An aspartate on the face of a helix, close to a strand with an exposed edge, marks the binding site on this target, a bacterial HicB family antitoxin from a toxin-antitoxin system. The binder is a nanobody.

Target sequence: MKNYFEYKGYIGTVEFSAEDKIFFGKIQGINDLVTFEGSSVDELEKSFQESVLDYLDTCVSLNKAPEKVFKGSFNVRISKELHQKTALLAFKKGLNLNDIVKEALNYIVKHEEVLG

Starting nanobody: QVQLVESGGGLVQAGGSLRLSCAASGFTDSIKGFAWFRRAPGKEREFVAAIIWRSGRTFYTDSVKGRFTISRDHAKNTVSLQMNSLRPEDTAVYYCAASDIYSRRRSAEVYDYWGQGTRVTVSA

Predicted structure:
């Protein structure tokens, strides 16, 4: 089940305001704040897509590279014990640490039940 | 600080037209969008129209679609509202607003800068 939109590599959140009786959201994962709303799910999705285009067109106008939500790298903090076990496994298998982490992440994404 | 100054308000008969103008000055580089809001006597401020400054895309409240047109002039740092086929219920003080964020929301809360307003009176 998805509770977000995707368009041109951007993620749009979906929220509901009972007070205003409106759906609203923002583009997730970039530093600029981009918000949108709609009175129906279809209108919200259209508003999201228009918001992405507004952002991209502004970037072109300013000769600015648009931010990308997914860069393929991030930092994690793990215990010294897990770090050692993972590094030794990588050595045993003739892989680097990054290879082990990528395989582990692929497994988790495909086997969500492990997370509960 | 950004300053917004509205002009072009006045008295007009129903069915007539007016053009409002909003001049922006100060540190305007961060502005992502402009909007017009209005406050009728005894009512809360309500959204009328907005334009995304660089993309030029617009959106309107339903009651003004087809009658009002928001536009921009990059060279003059101005936003305009062409109001055609005016009705008595369009009578209000019209406010120019600007935002530092990219927003297609219609809430006054997303707008950081406000003008003092210009009065529009539409007689029957």
């Amino acid at each position: 089940m998805k509770n977000y939109f995707e368009y041109k590599g951007y993620i749009g959140t979906v929220e509901f305001s009972a007070e205003d009786k409106i759906f609203f959201g923002k583009i997730q994962g970039i530093n600029d704040l981009v918000t949108f709303e709609g009175s129906s799910v279809d209108e919200l999705e259209k508003s999201f897509q228009e918001s992405v285009l507004d952002y991209l067109d502004t970037c072109v106008s300013l000769n600015k590279a648009p931010e990308k939500v997914f860069k393929g790298s991030f930092n994690v903090r793990i215990s010294k014990e897990l770090h050692q076990k993972t590094a030794l496994l990588a050595f045993k298998k003739g892989l680097n640490l990054n290879d082990i982490v990528k395989e582990a992440l692929n497994y988790i994404v495909k086997h969500e039940e492990v997370l509960g | 600080q950004v300053q917004l100054v509205e002009s072009g308000g006045g008295l007009v008969q129903a069915g007539g037209s007016l053009r409002l103008s909003c001049a922006a000055s100060g540190f305007t580089d961060s502005i992502k969008g402009f909007a017009w809001f209005r406050r009728a006597p005894g009512k809360e401020r309500e959204f009328v129209a907005a334009i995304i400054w660089r993309s030029g895309r617009t959106f309107y409240t339903d009651s003004v679609k087809g009658r009002f047109t928001i536009s921009r002039d990059h060279a003059k740092n101005t936003v305009s509202l062409q109001m055609n086929s005016l009705r008595p219920e369009d009578t209000a003080v019209y406010y120019c607003a600007a935002s530092d964020i990219y927003s297609r929301r219609r809430s006054a809360e997303v707008y950081d800068y406000w003008g003092q307003g210009t009065r529009v009176t539409v007689s029957a």

Every structure and binding outcome here is computed, and none is measured. Residues are numbered sequentially along each chain, without an antibody numbering scheme. Mutations are always in the binder, and each variant is built on and compared with the current lead, initially the starting nanobody.

Does aspartate in place of Ser55 improve binding, or is it a liability?

Prediction: It is a serious liability. Ser55, in CDR2, rests against the target's Asp54 and hydrogen-bonds to it. The variant has no reliable bound structure, plausibly because a negative charge now faces an acidic stretch of helix.

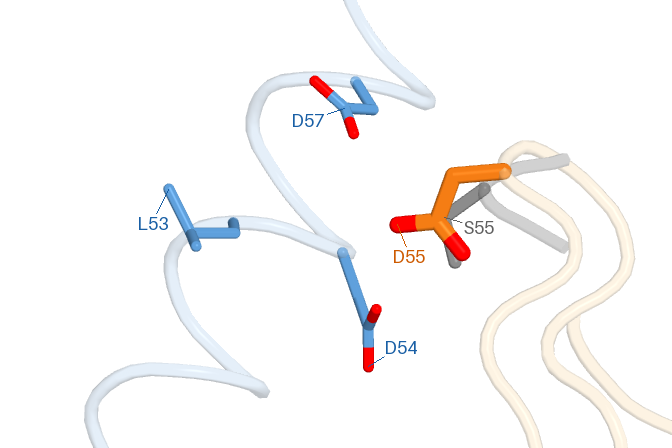
Aspartate (orange) in place of Ser55 (gray), overlaid on the earlier pose, with target Leu53, Asp54 and Asp57 (blue). Here and below, any dashes link polar atoms that lie close in one sampled model; only those that persist from model to model count as bonds in the text.

How do glutamine in place of Arg54 and tyrosine in place of Arg104 change binding?

Prediction: They boost it, and this variant becomes the current lead. In CDR2, Gln54 still lies against target Thr58, Ser61 and Leu62, but loses the hydrogen bond to Ser61. In CDR3, Tyr104 only grazes target Thr35, giving up arginine's backbone bond there and its salt bridge to target Asp54. Elsewhere, binder Lys32 reaches target Leu62 and binder Ser103 meets target Ser51. With so much lost, the contacts do not readily explain the gain.

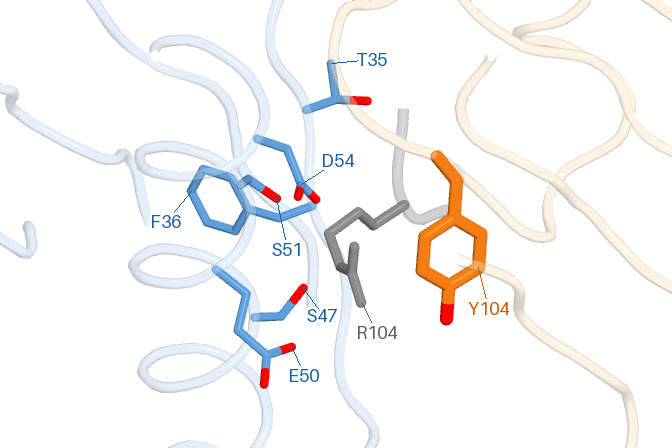
Tyrosine in place of Arg104, with target Thr35, Phe36, Glu50 and Asp54.

Is there any benefit from tyrosine in place of Gln54 with leucine in place of Tyr102?

Prediction: None; the pair weakens binding. Tyr54 touches the same helix residues as glutamine. In CDR3, Leu102 keeps target Val34 and Tyr55 and adds a backbone bond to Thr35, but no longer reaches Asp32 or Thr58. The lost packing may matter, though neither mutation can be blamed alone.

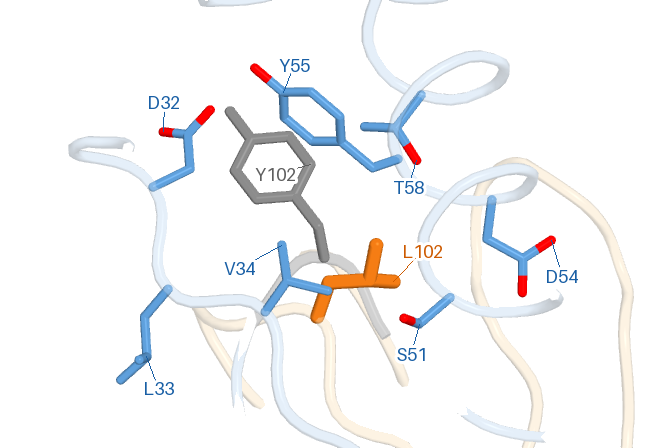
Leucine in place of Tyr102, with target Asp32, Val34, Tyr55 and Thr58.

Do phenylalanine in place of Ser103 and threonine in place of Arg105 help or hurt?

Prediction: They hurt badly, leaving no dependable model of the complex. In the current lead, Ser103 hydrogen-bonds to the backbone of target Thr35, while Arg105 lies along the strand and pairs with target Glu37. A bulky ring may not fit the serine's space, and threonine has neither arginine's reach nor its charge.

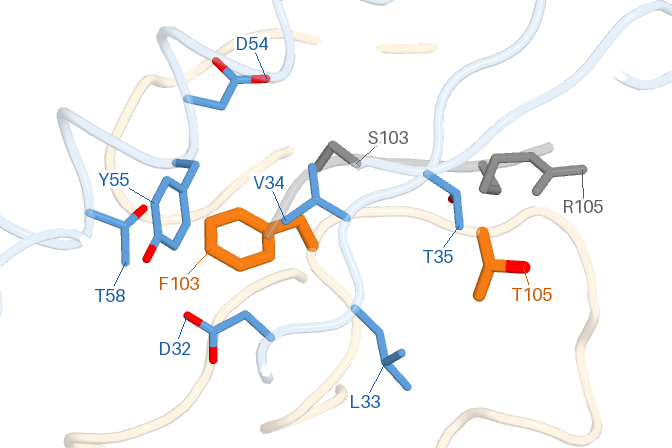
Phenylalanine in place of Ser103 and threonine in place of Arg105, with target Val34, Thr35 and Asp54.

What happens to binding with leucine in place of Tyr102, arginine in place of Tyr104 and glutamate in place of Ala108?

Prediction: It erodes sharply. Of these CDR3 residues, Tyr102 is the most engaged, touching target Asp32, Val34, Tyr55 and Thr58. Tyr104 hardly meets the target, and Ala108 has no consistent contact. The variant cannot be placed with confidence, so there are no new contacts to explain the drop.

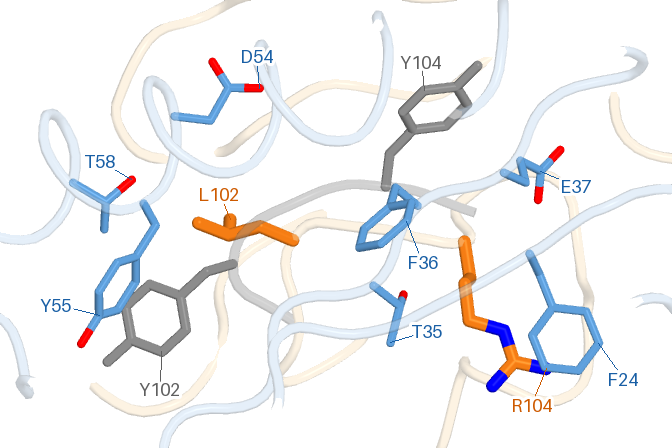
Leucine in place of Tyr102 and arginine in place of Tyr104, overlaid on the earlier pose, with target Thr35, Phe36, Asp54 and Tyr55.

Does binding gain anything from glutamine in place of Arg105?

Prediction: No, it is a liability. Arginine covers target Thr35, Phe36 and Glu37 and forms a salt bridge with the last. Glutamine offers only a hydrogen bond to Thr35, and the binder's neighboring Arg106 loses its backbone bond to Glu37. This suggests that the strand favors a long, positive side chain here.

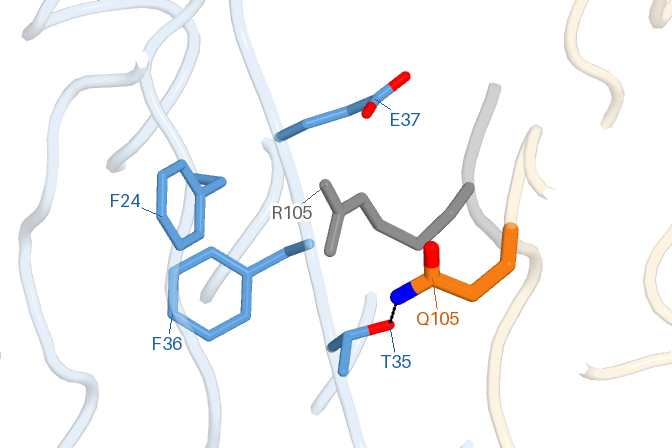
Glutamine in place of Arg105, with target Phe24, Thr35, Phe36 and Glu37.

Are tyrosine in place of Asp100 and arginine in place of Tyr102 an improvement or a liability?

Prediction: They are a major liability, and the binding mode becomes uncertain. Asp100 only brushes target Leu33, whereas Tyr102 bonds to that residue's backbone and sits against target Val34 and Tyr55. A charged group may suit this partly nonpolar patch poorly, but the added ring at position 100 could also contribute.

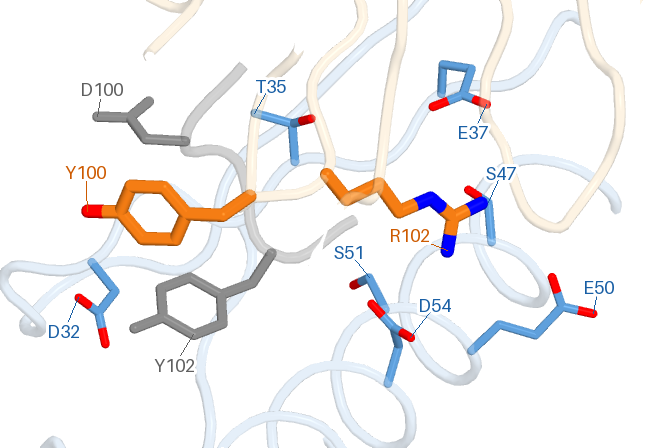
Arginine in place of Tyr102 and tyrosine in place of Asp100, with target Asp32, Thr35, Glu50 and Asp54.

How does binding respond to valine in place of Lys32, leucine in place of Tyr104 and tyrosine in place of Arg106?

Prediction: It falls steeply, and no convincing complex emerges. Lys32, in CDR1, touches target Leu62 in the current lead, and Tyr104 makes little contact. Arg106 rests on target Glu37 and makes a backbone hydrogen bond to it. Removing two positive charges near an acidic site is a plausible cause.

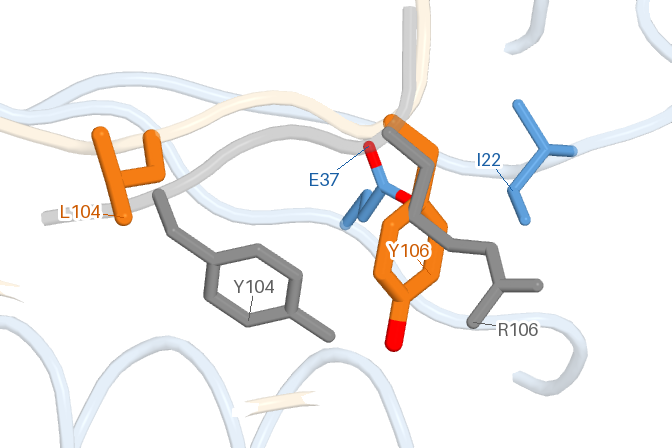
Tyrosine in place of Arg106 and leucine in place of Tyr104, overlaid on the earlier pose, with target Ile22 and Glu37.

Is there any benefit from tyrosine in place of Gln54, arginine in place of Tyr104 and glutamate in place of Ala108?

Prediction: Yes, binding improves, and all three pass into the current lead. Arg104 pairs its backbone with target Thr35, lies against Phe36, Glu50 and Ser51, and forms salt bridges with Glu50 and Asp54. Tyr54 keeps glutamine's helix contacts, binder Ser55 hydrogen-bonds to target Asp54, and Glu108 finds no steady partner. Arginine's link between strand and helix is an appealing explanation, although this variant does not isolate it.

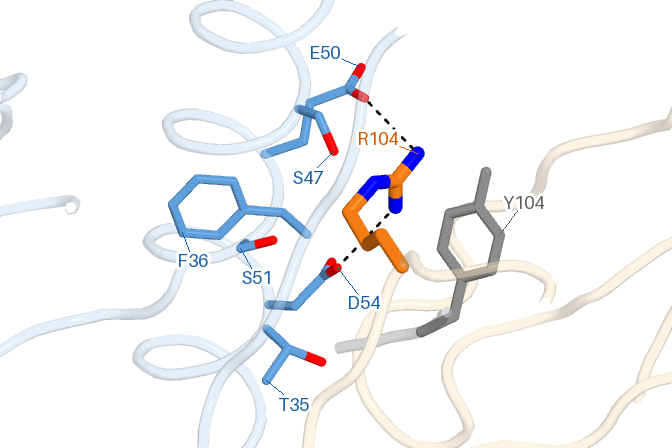
Arginine in place of Tyr104, with target Thr35, Phe36, Glu50 and Asp54.

Do valine in place of Tyr102, aspartate in place of Ser103 and phenylalanine in place of Arg104 strengthen binding or weaken it?

Prediction: They weaken it greatly, with no trustworthy bound arrangement. All three original residues hydrogen-bond to target Thr35, and Arg104 also pairs with target Glu50 and Asp54. Removing that positive charge while adding a negative one next door probably works against this surface, and valine offers less packing than tyrosine.

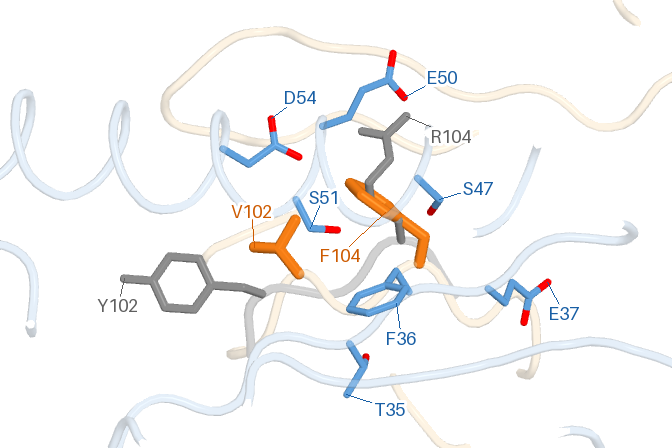
Phenylalanine in place of Arg104 and valine in place of Tyr102, overlaid on the earlier pose, with target Thr35, Glu50 and Asp54.

How does leucine in place of Tyr102, on its own, change binding?

Prediction: It boosts binding and joins the current lead. Leucine keeps target Val34, Tyr55 and the backbone bond to Thr35, adds Asp54, and releases Asp32, Leu33 and Thr58. A compact nonpolar side chain may simply fit better, even though it touches less.

This design differs from the poorly ranked variant that combines Leu102, Arg104 and Glu108 only in having tyrosine instead of glutamine at position 54. Tyr54 therefore appears important in this setting, although its contacts do not show why.

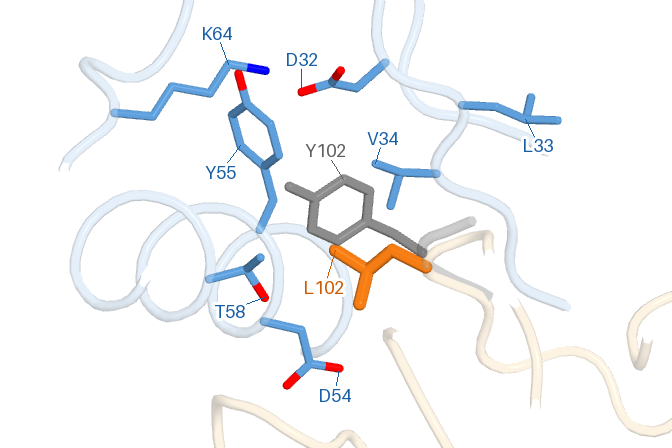
Leucine in place of Tyr102, with target Leu33, Val34, Asp54 and Tyr55.

Is anything gained with threonine in place of Ser55 and phenylalanine in place of Leu102?

Prediction: No, binding is far weaker. Thr55 loses serine's hydrogen bond to target Asp54 and only skims the helix. Phe102 recovers the broad contacts that tyrosine makes, while binder Asp29, Lys32 and Arg57 each lose a helix contact. The extra methyl group, the larger ring or both may nudge the binder away from the helix.

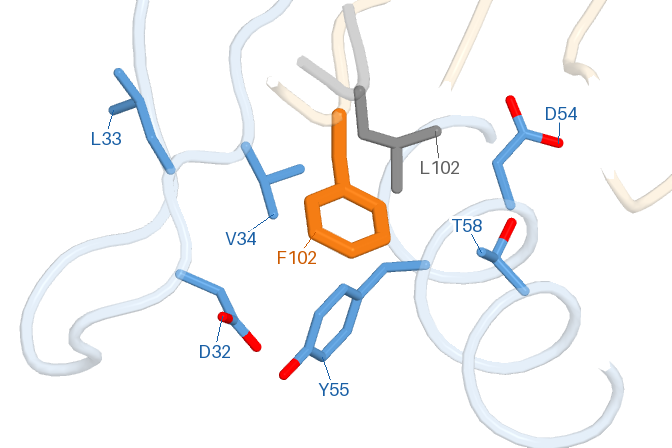
Phenylalanine in place of Leu102, with target Asp32, Leu33, Val34, Tyr55 and Thr58.

Does leucine in place of Arg104 improve binding, or is it a liability?

Prediction: It is a severe liability. Leucine scarcely reaches the strand and loses the backbone bond to target Thr35, the packing against Phe36, Glu50 and Ser51, and the salt bridge to Asp54. Binder Arg57 also loses its salt bridge to target Asp57. In this design, arginine's length and charge seem to support much of the interface.

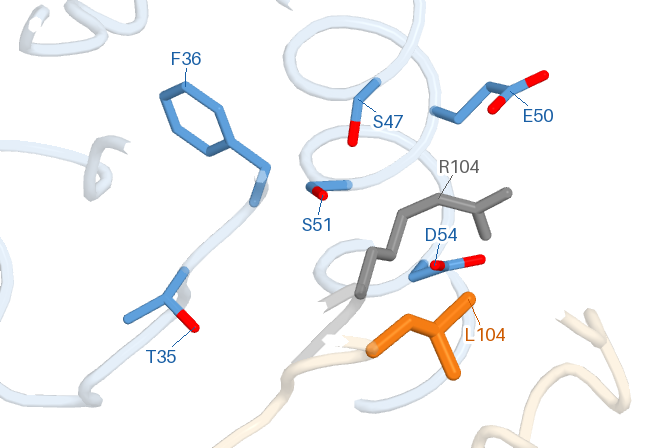
Leucine in place of Arg104, with target Thr35, Phe36, Glu50 and Asp54.

What do leucine in place of Ser103 and methionine in place of Arg105 do to binding?

Prediction: They erode it heavily, and the binder has no well-defined position. Leucine lacks the hydroxyl that Ser103 can offer target Thr35. Methionine is long enough to mimic some of arginine's packing against target Phe24 and Phe36, but cannot form the salt bridge to Glu37. Either loss could contribute.

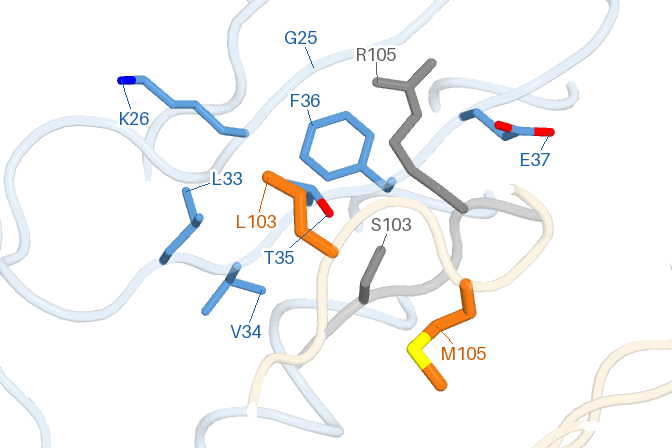
Methionine in place of Arg105 and leucine in place of Ser103, overlaid on the earlier pose, with target Thr35, Phe36 and Glu37.

Is there any benefit from isoleucine in place of Ser103?

Prediction: None; it is a large setback. The hydrogen bond to target Thr35 gives way to a glancing contact, and a new backbone bond between binder Leu102 and target Leu33 does not compensate. This single mutation suggests that position 103 needs a small hydrogen-bonding residue.

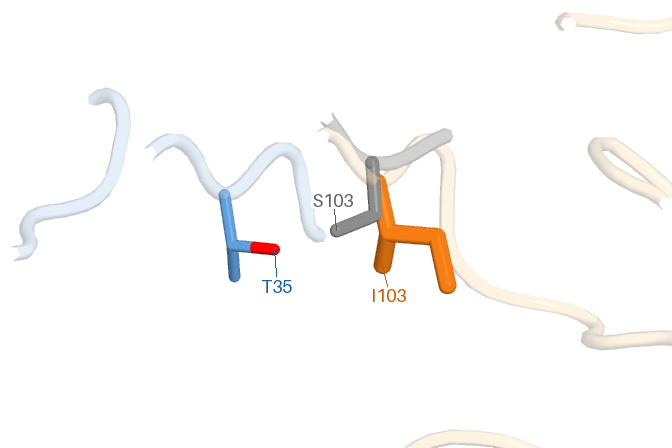
Isoleucine in place of Ser103, with target Thr35.

Does glutamate in place of Arg106 help binding or hinder it?

Prediction: It hinders binding greatly, and the complex is no longer modelled with confidence. Arg106 lies against target Glu37 and makes a backbone hydrogen bond to it. Although there is no salt bridge to lose, reversing the charge would bring two carboxylates close together, so repulsion is a likely cause.

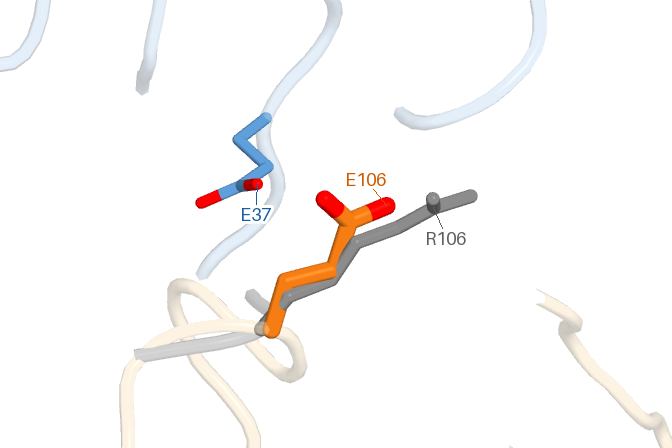
Glutamate in place of Arg106, overlaid on the earlier pose, with target Glu37.

How does arginine in place of Ile101 change binding?

Prediction: It erodes binding sharply. Ile101, in CDR3, makes a nonpolar contact with Leu33 in a target loop, which arginine all but loses. A new contact between binder Arg57 and target Asp54 does not offset this. Even on an acidic target, positive charge seems unhelpful where the local partner is hydrophobic.

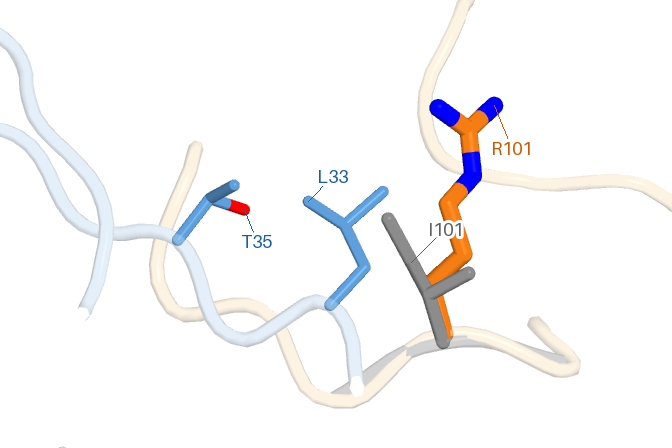
Arginine in place of Ile101, with target Leu33 and Thr35.

Does binding benefit from asparagine in place of Lys32 with histidine in place of Arg104?

Prediction: No, it suffers badly. Asn32 retains just a trace of lysine's contact with target Thr58. His104 sits loosely between strand and helix, without the backbone bond to target Thr35 or the salt bridge to Asp54, and binder Ile52 and Arg57 lose some helix contacts. A shorter, mostly neutral histidine probably cannot do arginine's job, though asparagine may share the blame.

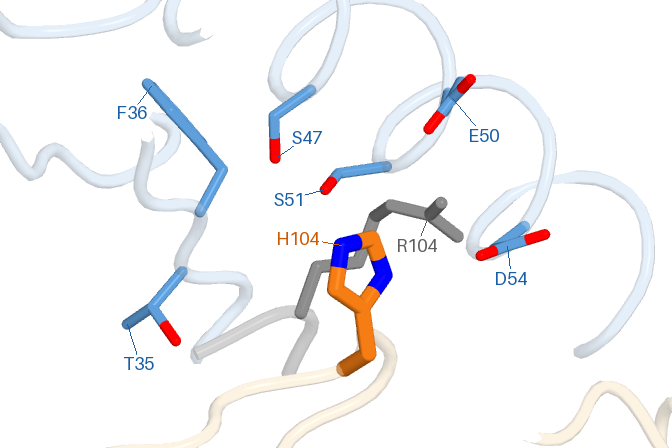
Histidine in place of Arg104, with target Thr35, Ser47, Glu50, Ser51 and Asp54.

Do arginine in place of Tyr54, lysine in place of Ser103 and tyrosine in place of Arg104 improve binding or impair it?

Prediction: They impair it severely, leaving no credible bound structure. The mutations remove the ring that covers target Thr58, Ser61 and Leu62, the serine that bonds to Thr35, and the arginine that pairs with Asp54. Arg54 and Tyr104 each appear in an earlier lead, which casts suspicion on Lys103 without isolating it.

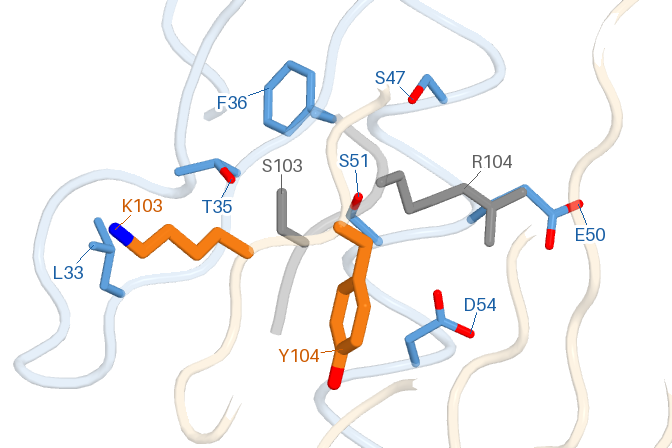
Tyrosine in place of Arg104 and lysine in place of Ser103, overlaid on the earlier pose, with target Thr35, Phe36, Glu50 and Asp54.

The best design overall carries tyrosine in place of Arg54, leucine in place of Tyr102 and glutamate in place of Ala108. It is predicted to bind far better than the starting nanobody, and its interface is modelled with confidence.

Its sequence: QVQLVESGGGLVQAGGSLRLSCAASGFTDSIKGFAWFRRAPGKEREFVAAIIWYSGRTFYTDSVKGRFTISRDHAKNTVSLQMNSLRPEDTAVYYCAASDILSRRRSEEVYDYWGQGTRVTVSA

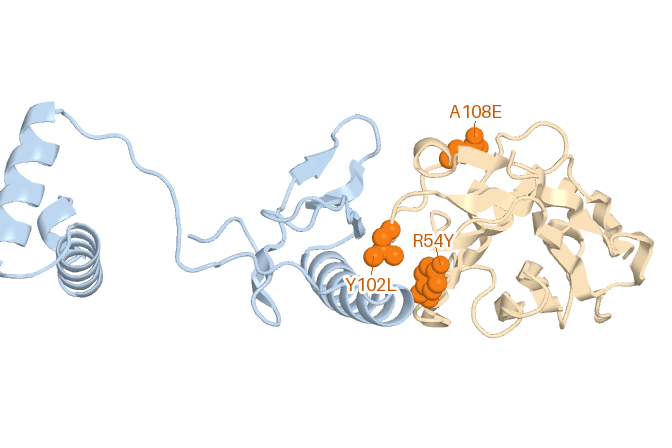
The final complex, with the target pale blue, the binder pale orange and the side chains that differ from the start as orange spheres.

The predictions favor a binder whose CDR3 runs along the target's strand and pairs with the Thr35 backbone. That stretch begins with nonpolar side chains: Ile101 against target Leu33, and Leu102 against target Val34 and Tyr55. A small, polar Ser103 follows, bonding to target Thr35. Then come three arginines, with Arg104 reaching across to target Asp54, Arg105 pairing with target Glu37, and Arg106 lying beside the same glutamate.

Against the helix, the models favor a CDR2 with Tyr54 over target Thr58, Ser61 and Leu62, Ser55 bonding to target Asp54, and Arg57 pairing with target Asp54 and Asp57. The binder's Glu108 has no demonstrated role.

The predictions argue against acidic residues at binder positions 55 and 106, bulk at 103, arginine at 101, and loss of the arginine at 105 or, in the best design, at 104. Some preferences depend on context: Tyr104 appears in one improved variant, and Leu102 comes out ahead only alongside Tyr54, Arg104 and Glu108, so each mutation is best judged in the design that will carry it.